# Editing a minibinder against a bacterial metal transport protein

The target was the ATP-binding protein of a bacterial manganese/zinc/iron transport system.

Target sequence: MSSTSDNPWARLADAAVGYDGKPVLRGLTLDLPHGRFTAVVGENGSGKTTLLKTLAGILPPLSGRVEFFGANGAPPVLGYVPQRDSLDPLWPLSAFEVALMGTYGRLGAGRGAGETERQLARECLAKTGAADLERKAFSVLSGGQKQRVLIARALATQPDVLLLDEPTAGIDPETTQAVMEMLSRLHREKQLTILMVNHDLPLARKHATDVLRVGDGKVSFEKCPMTQ

Starting minibinder sequence: MSIWLLRAKNEIQILEQMVKLMEKSNVDKSSVEKLMKELEEVKKRFDSLKKSGDDDEEDLDKIQQRLEDVEERIVKLMKKLQ

This is the structural model for those sequences.
Amino acid sequence: MSSTSDNPWARLADAAVGYDGKPVLRGLTLDLPHGRFTAVVGENGSGKTTLLKTLAGILPPLSGRVEFFGANGAPPVLGYVPQRDSLDPLWPLSAFEVALMGTYGRLGAGRGAGETERQLARECLAKTGAADLERKAFSVLSGGQKQRVLIARALATQPDVLLLDEPTAGIDPETTQAVMEMLSRLHREKQLTILMVNHDLPLARKHATDVLRVGDGKVSFEKCPMTQ
Amino acid sequence: MSIWLLRAKNEIQILEQMVKLMEKSNVDKSSVEKLMKELEEVKKRFDSLKKSGDDDEEDLDKIQQRLEDVEERIVKLMKKLQ
């Protein structure tokens, strides 16, 4: 159950999502409230990543409406963290250069990144605990280090909503704990809205404020049993 | 401008910055080929937005031109490395 009395950051009205005209999920009607850390859970192939990409502003709905609500009638800034293996390891980019990429979308045509953008990238690396990695090639980083840098890149967009696709997949348990604690801190300190696809339900429940269940072509907020 | 088209515009800006970096660097052919692959993915999503008819034609034309310009620069880089 979501609170719908406040202004949401996204609203789906009878929306269908999928690829090439083929819906994976349909009849989606729900509001996504600000200030929540929401875990998106469900079986592989249920449409979690597809839904996340639509909510990240990447994949338009096949039908129905998906509306976005940011400040002063502008759309929200959506920071997207894809699955780690989507980045090309053959690019010899440093961790700093990867984080700096998050600033590129705000640049005017023909402008390069200046000192303002570089300082923002360094601050974002610091927020994710990756400041000491900035000179290292991204390709040589551990999975957990790569994840911190990718999150820093998304933070460099200065997002209203942070959307992550399985941010702890393929990472050892100790490093997973550290990444989840970092995401929890980002959420708490500024009430950053976070939407995270995760396959590990116990881990998700430990850190998330809400659970959005995807299955059987449907999406619904789970009744929260974890009120401690 | 729809949020979908705004996203595509931002992705093109990223591609423009990457091609600018590669023009000033010693890059290998495989790196340029992968940048071309990323461009093709953006073009595919953009083509879908054009078919939907939901966005202003002037905005679509400007973005189309930017995609074509970036593609030309990437092709030029590929030819230099042959």
């Amino acid at each position: 159950m979501s609170s719908t009395s406040d202004n949401p950051w996204a609203r789906l009205a009878d929306a269908a999502v999928g690829y090439d005209g083929k819906p994976v999920l349909r009849g989606l009607t729900l509001d996504l409230p600000h200030g929540r850390f929401t875990a998106v859970v469900g079986e592989n192939g249920s449409g979690k990543t597809t839904l996340l990409k639509t909510l990240a502003g990447i994949l338009p709905p096949l039908s129905g409406r998906v509306e976005f609500f940011g400040a002063n009638g502008a759309p929200p800034v959506l920071g997207y963290v894809p699955q780690r293996d989507s980045l090309d390891p053959l690019w010899p980019l440093s961790a700093f250069e990867v984080a700096l990429m998050g600033t590129y979308g705000r640049l005017g045509a023909g402008r390069g990144a200046g000192e303002t953008e570089r300082q923002l990238a360094r601050e974002c690396l610091a927020k994710t605990g990756a400041a000491d990695l900035e000179r290292k090639a991204f390709s040589v980083l551990s999975g957990g280090q790569k994840q911190r840098v990718l999150i820093a890149r998304a933070l460099a967009t200065q997002p209203d909503v942070l959307l992550l696709d399985e941010p702890t997949a393929g990472i050892d348990p100790e490093t997973t704990q550290a990444v989840m604690e970092m995401l929890s801190r980002l959420h708490r300190e500024k009430q950053l809205t976070i939407l995270m696809v995760n396959h590990d339900l116990p881990l998700a429940r430990k850190h998330a404020t809400d659970v959005l269940r995807v299955g059987d072509g449907k999406v619904s907020f789970e009744k929260c049993p974890m009120t401690q | 401008m729809s949020i979908w088209l705004l996203r595509a515009k931002n992705e093109i800006q990223i591609l423009e910055q990457m091609v600018k970096l590669m023009e000033k660097s010693n890059v290998d052919k495989s790196s340029v080929e992968k940048l071309m692959k990323e461009l093709e993915e953006v073009k595919k999503r953009f083509d879908s937005l054009k078919k939907s008819g939901d966005d202003d034609e002037e905005d679509l034309d400007k973005i189309q031109q930017r995609l074509e310009d970036v593609e030309e620069r990437i092709v030029k880089l590929m030819k230099k490395l042959q």

All structures and binding effects here are computed predictions, which only experiments could confirm.

Step 1. The edit I3M changed a residue in the binder's first helix that rested against the target's F68, P75 and L78. Predicted affinity was about the same, so the starting design remained the current lead. Methionine kept those contacts and also reached target P76, suggesting that this hydrophobic patch suited either side chain.

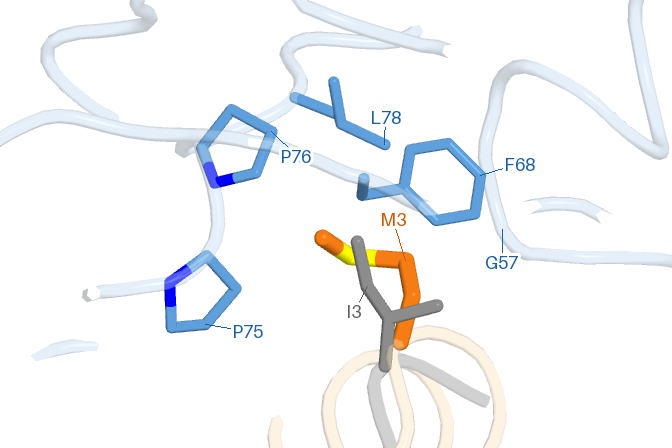
I3M beside target F68, P75, P76 and L78, with the old side chain in gray, the new one in orange and target residues in blue. Throughout, dashed lines are the polar contacts of just the one model drawn; the discussion ignores those that don't recur across predictions.

Step 2. R66L replaced an arginine in the binder's third helix that had no lasting contact with the target. The design ranked better and became the current lead. Leucine made no lasting contact either, although binder E38 gained a hydrogen bond to target S86. The benefit may have been indirect, perhaps through the packing of the binder's own helices.

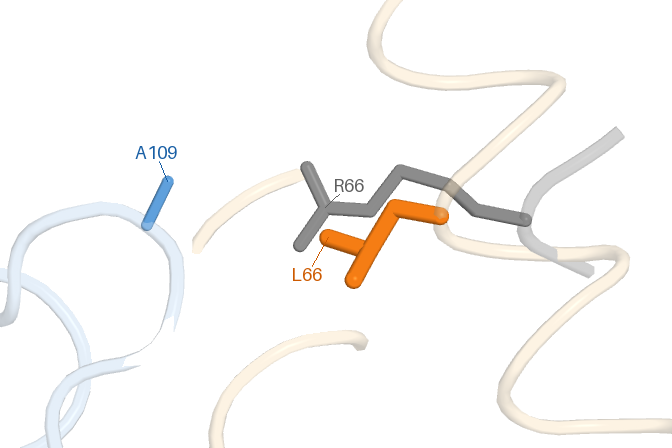
R66L, shown with target A109.

Step 3. Before L6W/I14D/E38Q, binder L6 grazed target P75, I14 lay against target Y104, and E38 in the second helix hydrogen-bonded to target S86. The calculation disfavored the combination. W6 only brushed the target, D14 met target M101 instead of Y104, and Q38 lost the hydrogen bond. Placing a charge on a largely nonpolar surface was a plausible cost, though no edit was tested alone.

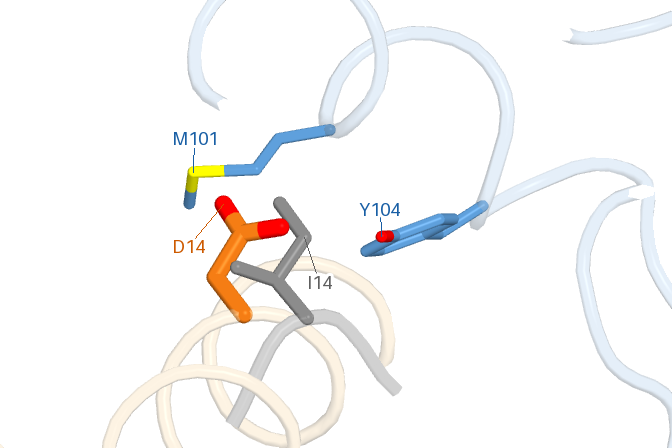
I14D near target M101 and Y104.

Step 4. W4L/R7F/R45G altered three binder residues around one target loop. W4 covered the target's G57 through P61, plus V66 and F68, while R7 lay along target G57, I58 and Y80. R45, in the second helix, skimmed target I58. The variant ranked far worse and could not be placed reliably on the target. Losing the broad tryptophan ring may have contributed, but there were no dependable contacts to interpret.

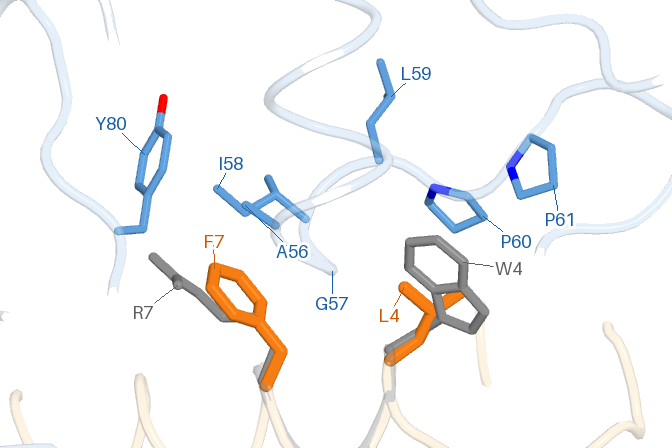
W4L and R7F overlaid on the earlier design's pose, with target A56 through P61 and Y80.

Step 5. I3T/W4L/R45S edited the same tryptophan and second-helix arginine, along with I3, which touched target G57, F68 and L78. Predicted affinity was lower. T3 hydrogen-bonded to the backbone of target P76, and S45 met target I58. L4 reached only target A56, G57 and F68, suggesting that leucine was too small to span the loop as tryptophan had.

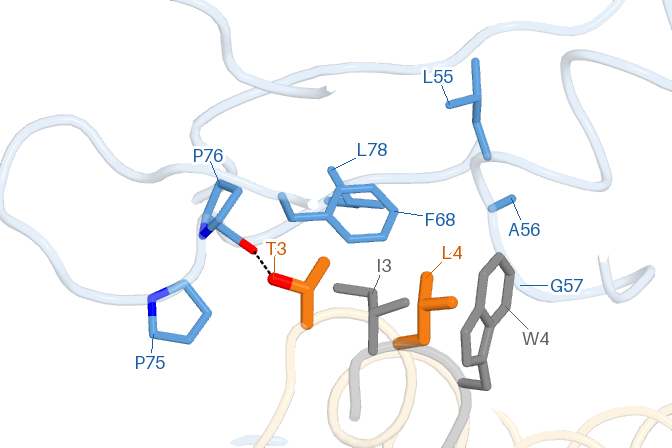
W4L and I3T among target A56, G57, F68, P76 and L78.

Step 6. L6R put a charge where the binder's first helix lightly touched target P75. The ranking hardly moved, and the current lead was retained. Arginine made the same glancing contact, so this position probably lay too far toward the rim for the swap to matter.

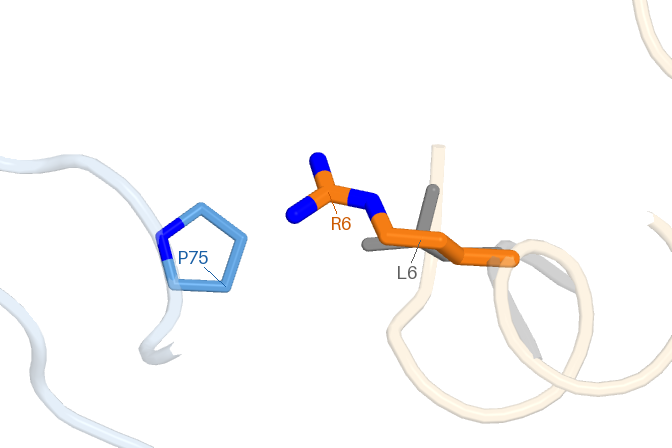
L6R next to target P75.

Step 7. In I3L/Q17Y/S31R, the outgoing isoleucine touched target G57, F68 and L78, and the first-helix glutamine touched target Y104 and L107. The second-helix serine grazed target L90 and W91. These edits were expected to reduce affinity sharply. Y17 hydrogen-bonded to target Y104 and R31 to the backbone of target D88, but binder L21 and V27 lost their hold on target W91. The new polar contacts may not have repaid the lost hydrophobic packing.

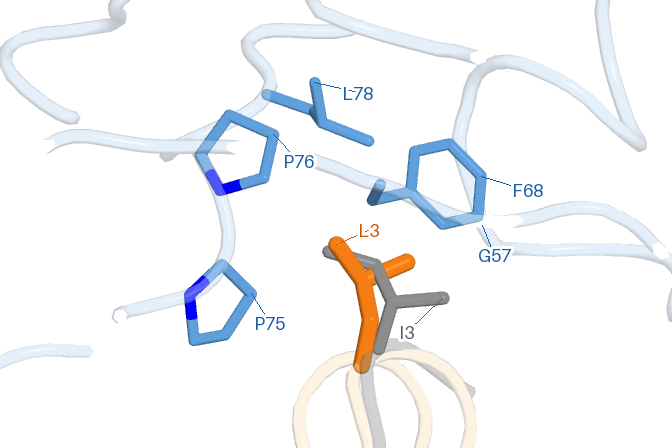
I3L with target G57, F68, P75 and L78.

Step 8. M1P/Q17G/V27A changed the binder's first residue, which had no stable contact, along with Q17, which lay against target Y104 and L107, and the loop residue V27, which leaned on target W91. The result ranked far below the current lead. The binder shifted on the target, G17 scarcely reached Y104, and neither A27 nor binder L21 held W91. Trimming two contacting side chains probably removed support for the earlier pose.

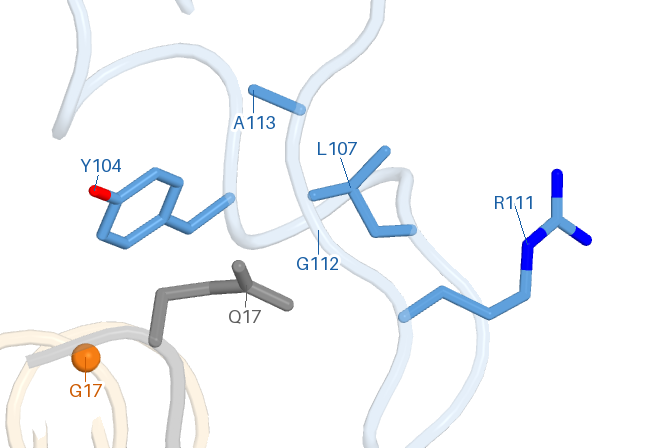
Q17G near target Y104, L107 and R111.

Step 9. R7E/Q17D/E38R changed the charge at three binder positions. R7 had contacted target G57, I58 and Y80, Q17 had met target Y104 and L107, and E38 had bonded to target S86. The calculation strongly disfavored this variant, and no reliable bound arrangement emerged. Glutamate would be a poor partner for backbone carbonyl oxygens in the target loop, but any of the edits could have been responsible.

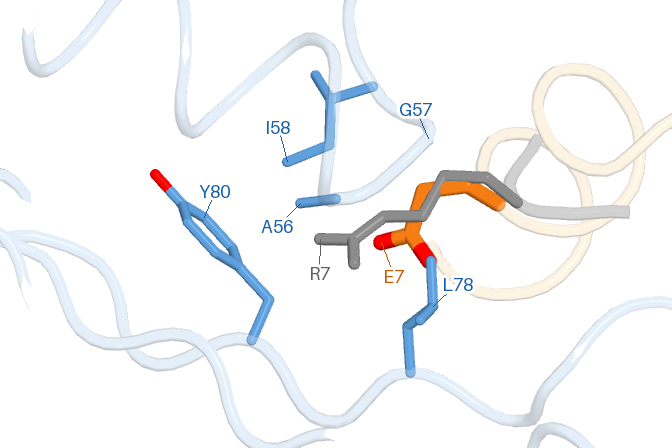
R7E with target A56, G57, I58 and Y80.

Step 10. A8Y enlarged a first-helix alanine that had no persistent target contact. The design ranked worse. Tyrosine found no partner either, while contacts with target S86, W91 and L107 disappeared elsewhere. Its bulk may have disturbed the binder's own packing.

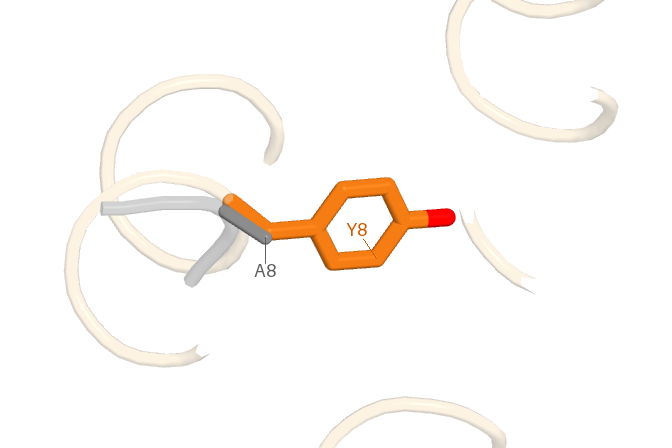
A8Y, with no target residue close enough to draw.

Step 11. Q13N/I14T/Q17N placed smaller polar side chains along the first helix. Q13 had touched target G105 and hydrogen-bonded to the backbone of L107, I14 had rested on target Y104, and Q17 on both Y104 and L107. Predicted affinity was higher, and all three edits joined R66L in the current lead. N13 kept the L107 bond, both N13 and T14 bonded to the backbone of target G105, and binder T14, N17 and M18 sat against Y104. Short polar groups seemed to suit this exposed backbone, although the credit belonged to the set.

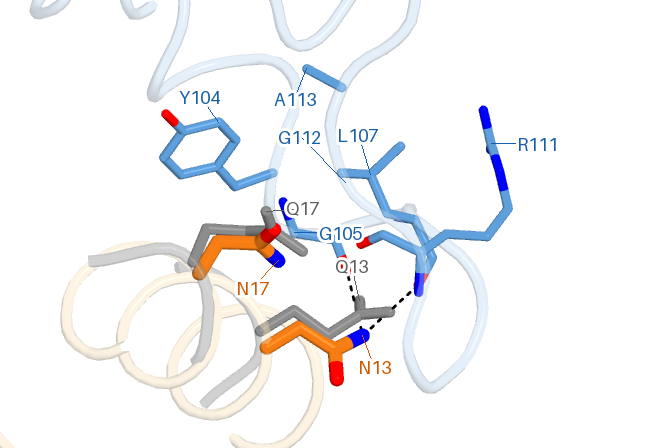
Q17N and Q13N beside target Y104, G105 and L107.

Step 12. I3M/W4P/K20D edited the first helix, where I3 touched target F68 and L78, W4 covered target T54, G57 through P61 and F68, and K20 brushed target G110. The variant ranked far worse. M3 kept its patch, but P4 only grazed target G57 and D20 had no lasting partner. Since I3M alone had been neutral earlier, the proline was a likelier cause, as it removed the ring and could distort the helix.

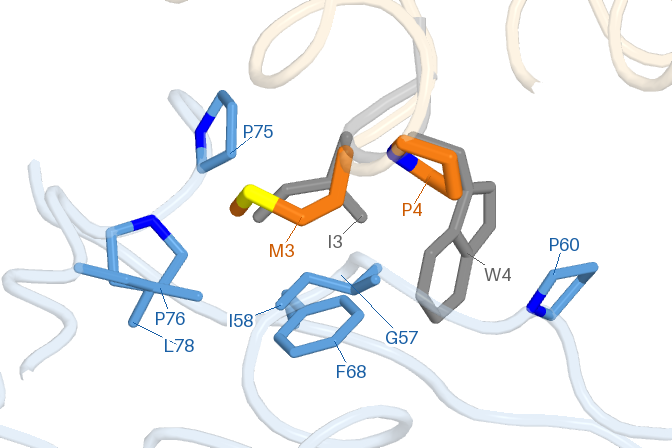
I3M and W4P with target G57, I58, P60, F68 and L78.

Step 13. W4P/E57V/V75A paired the same replacement of the loop-covering tryptophan with edits at two third-helix positions that lacked stable target contacts. Predicted affinity was much lower. Proline again barely reached target G57, and binder T14 again lost its bond to target G105. Similar results with different companion edits pointed toward W4P as the main cost.

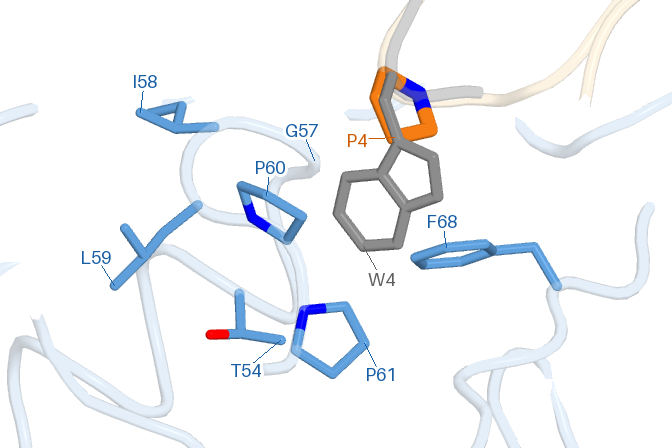
W4P beside target T54, G57 through P61 and F68.

Step 14. K9I/L21A/V27R replaced a lysine that skimmed target G105 and two hydrophobic residues that pressed against target W91. The calculation heavily disfavored the set. I9 remained at the margin, neither A21 nor R27 held the target, and binder E38 lost target S86 and L87. Uncovering the W91 ring was a likely penalty.

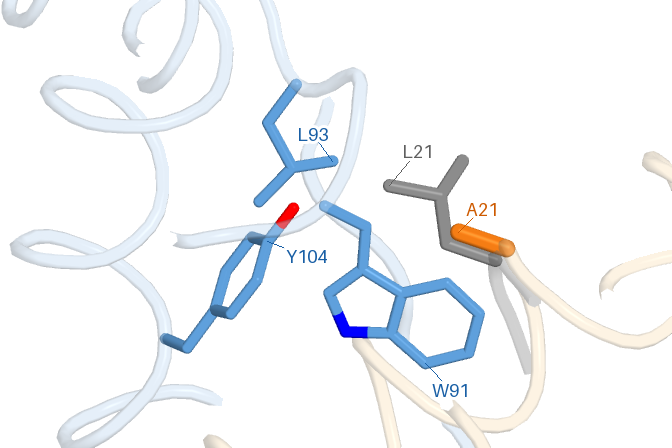
L21A near target W91, L93 and Y104.

Step 15. A8Y was applied to the updated current lead, in which the alanine still had no regular target partner. The edit was expected to reduce affinity. Y8 stayed out of the interface, while binder L49 and S52 gained contact with target P60. The contacts did not explain the decline, but it matched step 10.

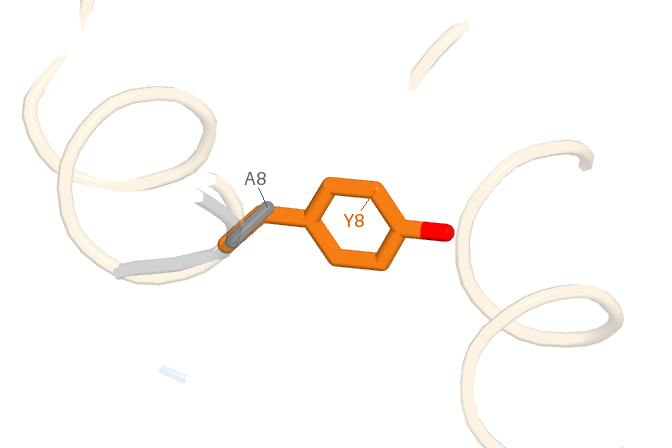
A8Y on the binder, with no target residue within drawing range.

Step 16. N17W/R45F/L49F introduced three aromatic rings. N17 had rested on target Y104, while in the second helix R45 met target I58 and L49 grazed target P60. The design ranked far worse. W17 contacted target M101 and hydrogen-bonded to Y104, and both phenylalanines reached P60. However, binder W4 lost target I58, and binder R7 lost its bond to the backbone of target A56. The added bulk may have displaced better-fitting contacts.

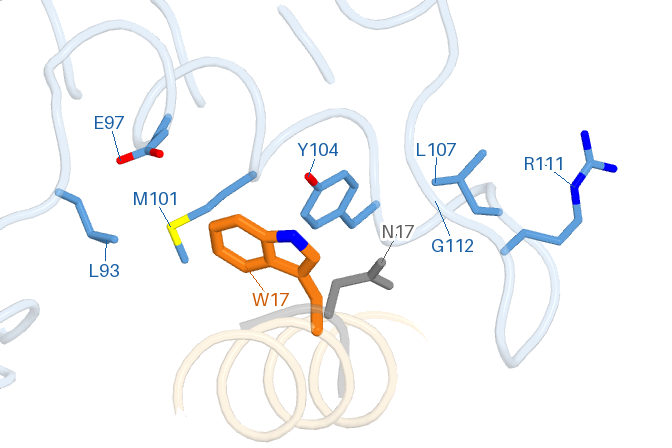
N17W among target L93, M101, Y104 and L107.

Step 17. I3A/S31A/L66R shortened the isoleucine lying on target F68 and L78, changed the serine brushing target L90 and W91, and restored arginine in place of the noncontacting L66. Predicted affinity fell steeply. A3 kept only F68, A31 had no lasting contact, and R66 just reached target A109. Thinner hydrophobic packing and the reversal of step 2 probably both contributed.

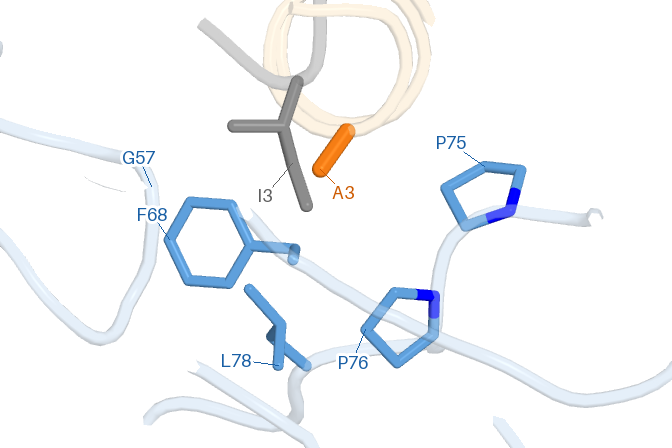
I3A with target F68, P75 and L78.

The best design was the one from step 11, carrying Q13N/I14T/Q17N/R66L. It ranked far better than the start, and its interface was predicted with confidence.

Final sequence: MSIWLLRAKNEINTLENMVKLMEKSNVDKSSVEKLMKELEEVKKRFDSLKKSGDDDEEDLDKIQQLLEDVEERIVKLMKKLQ

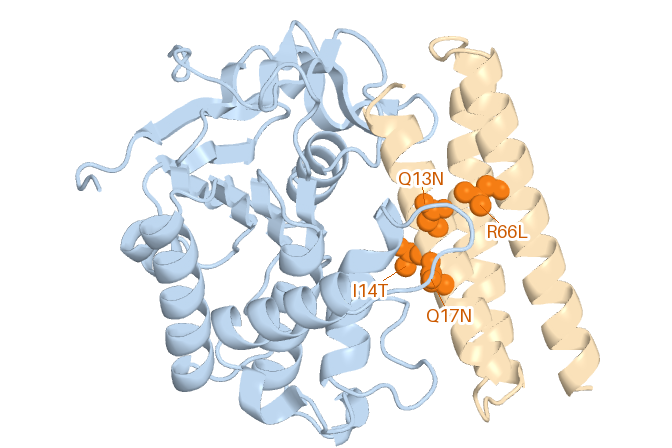
The final complex, with the target in pale blue, the binder in pale orange and side chains that differ from the start as orange spheres.

Overall, the predictions favored a binder whose first helix joined two hydrophobic patches through a compact polar middle. At one end, they favored tryptophan at binder position 4 across the target's G57 to P61 loop, with isoleucine or methionine at position 3 against target F68 and L78. Binder R7 added a hydrogen bond to the backbone of target A56. In the middle, binder N13, T14 and N17 were favored together against target Y104 and the backbone of G105 and L107, with M18 packing alongside. At the other end, the nonpolar binder residues L21, M22 and V27 surrounded target W91, while binder E38 bonded to target S86. Outside the direct contacts, leucine was preferred to arginine at binder position 66, and alanine to tyrosine at position 8.

The calculation disfavored designs that replaced binder W4 or R7, stripped the packing around target W91, put aspartate at binder position 14 or 17, or gave position 17 glycine or a large ring. Those warnings all came from combined edits, so each was less certain individually. New hydrogen bonds and extra bulk did not raise predicted affinity when they came at the expense of the existing hydrophobic contacts.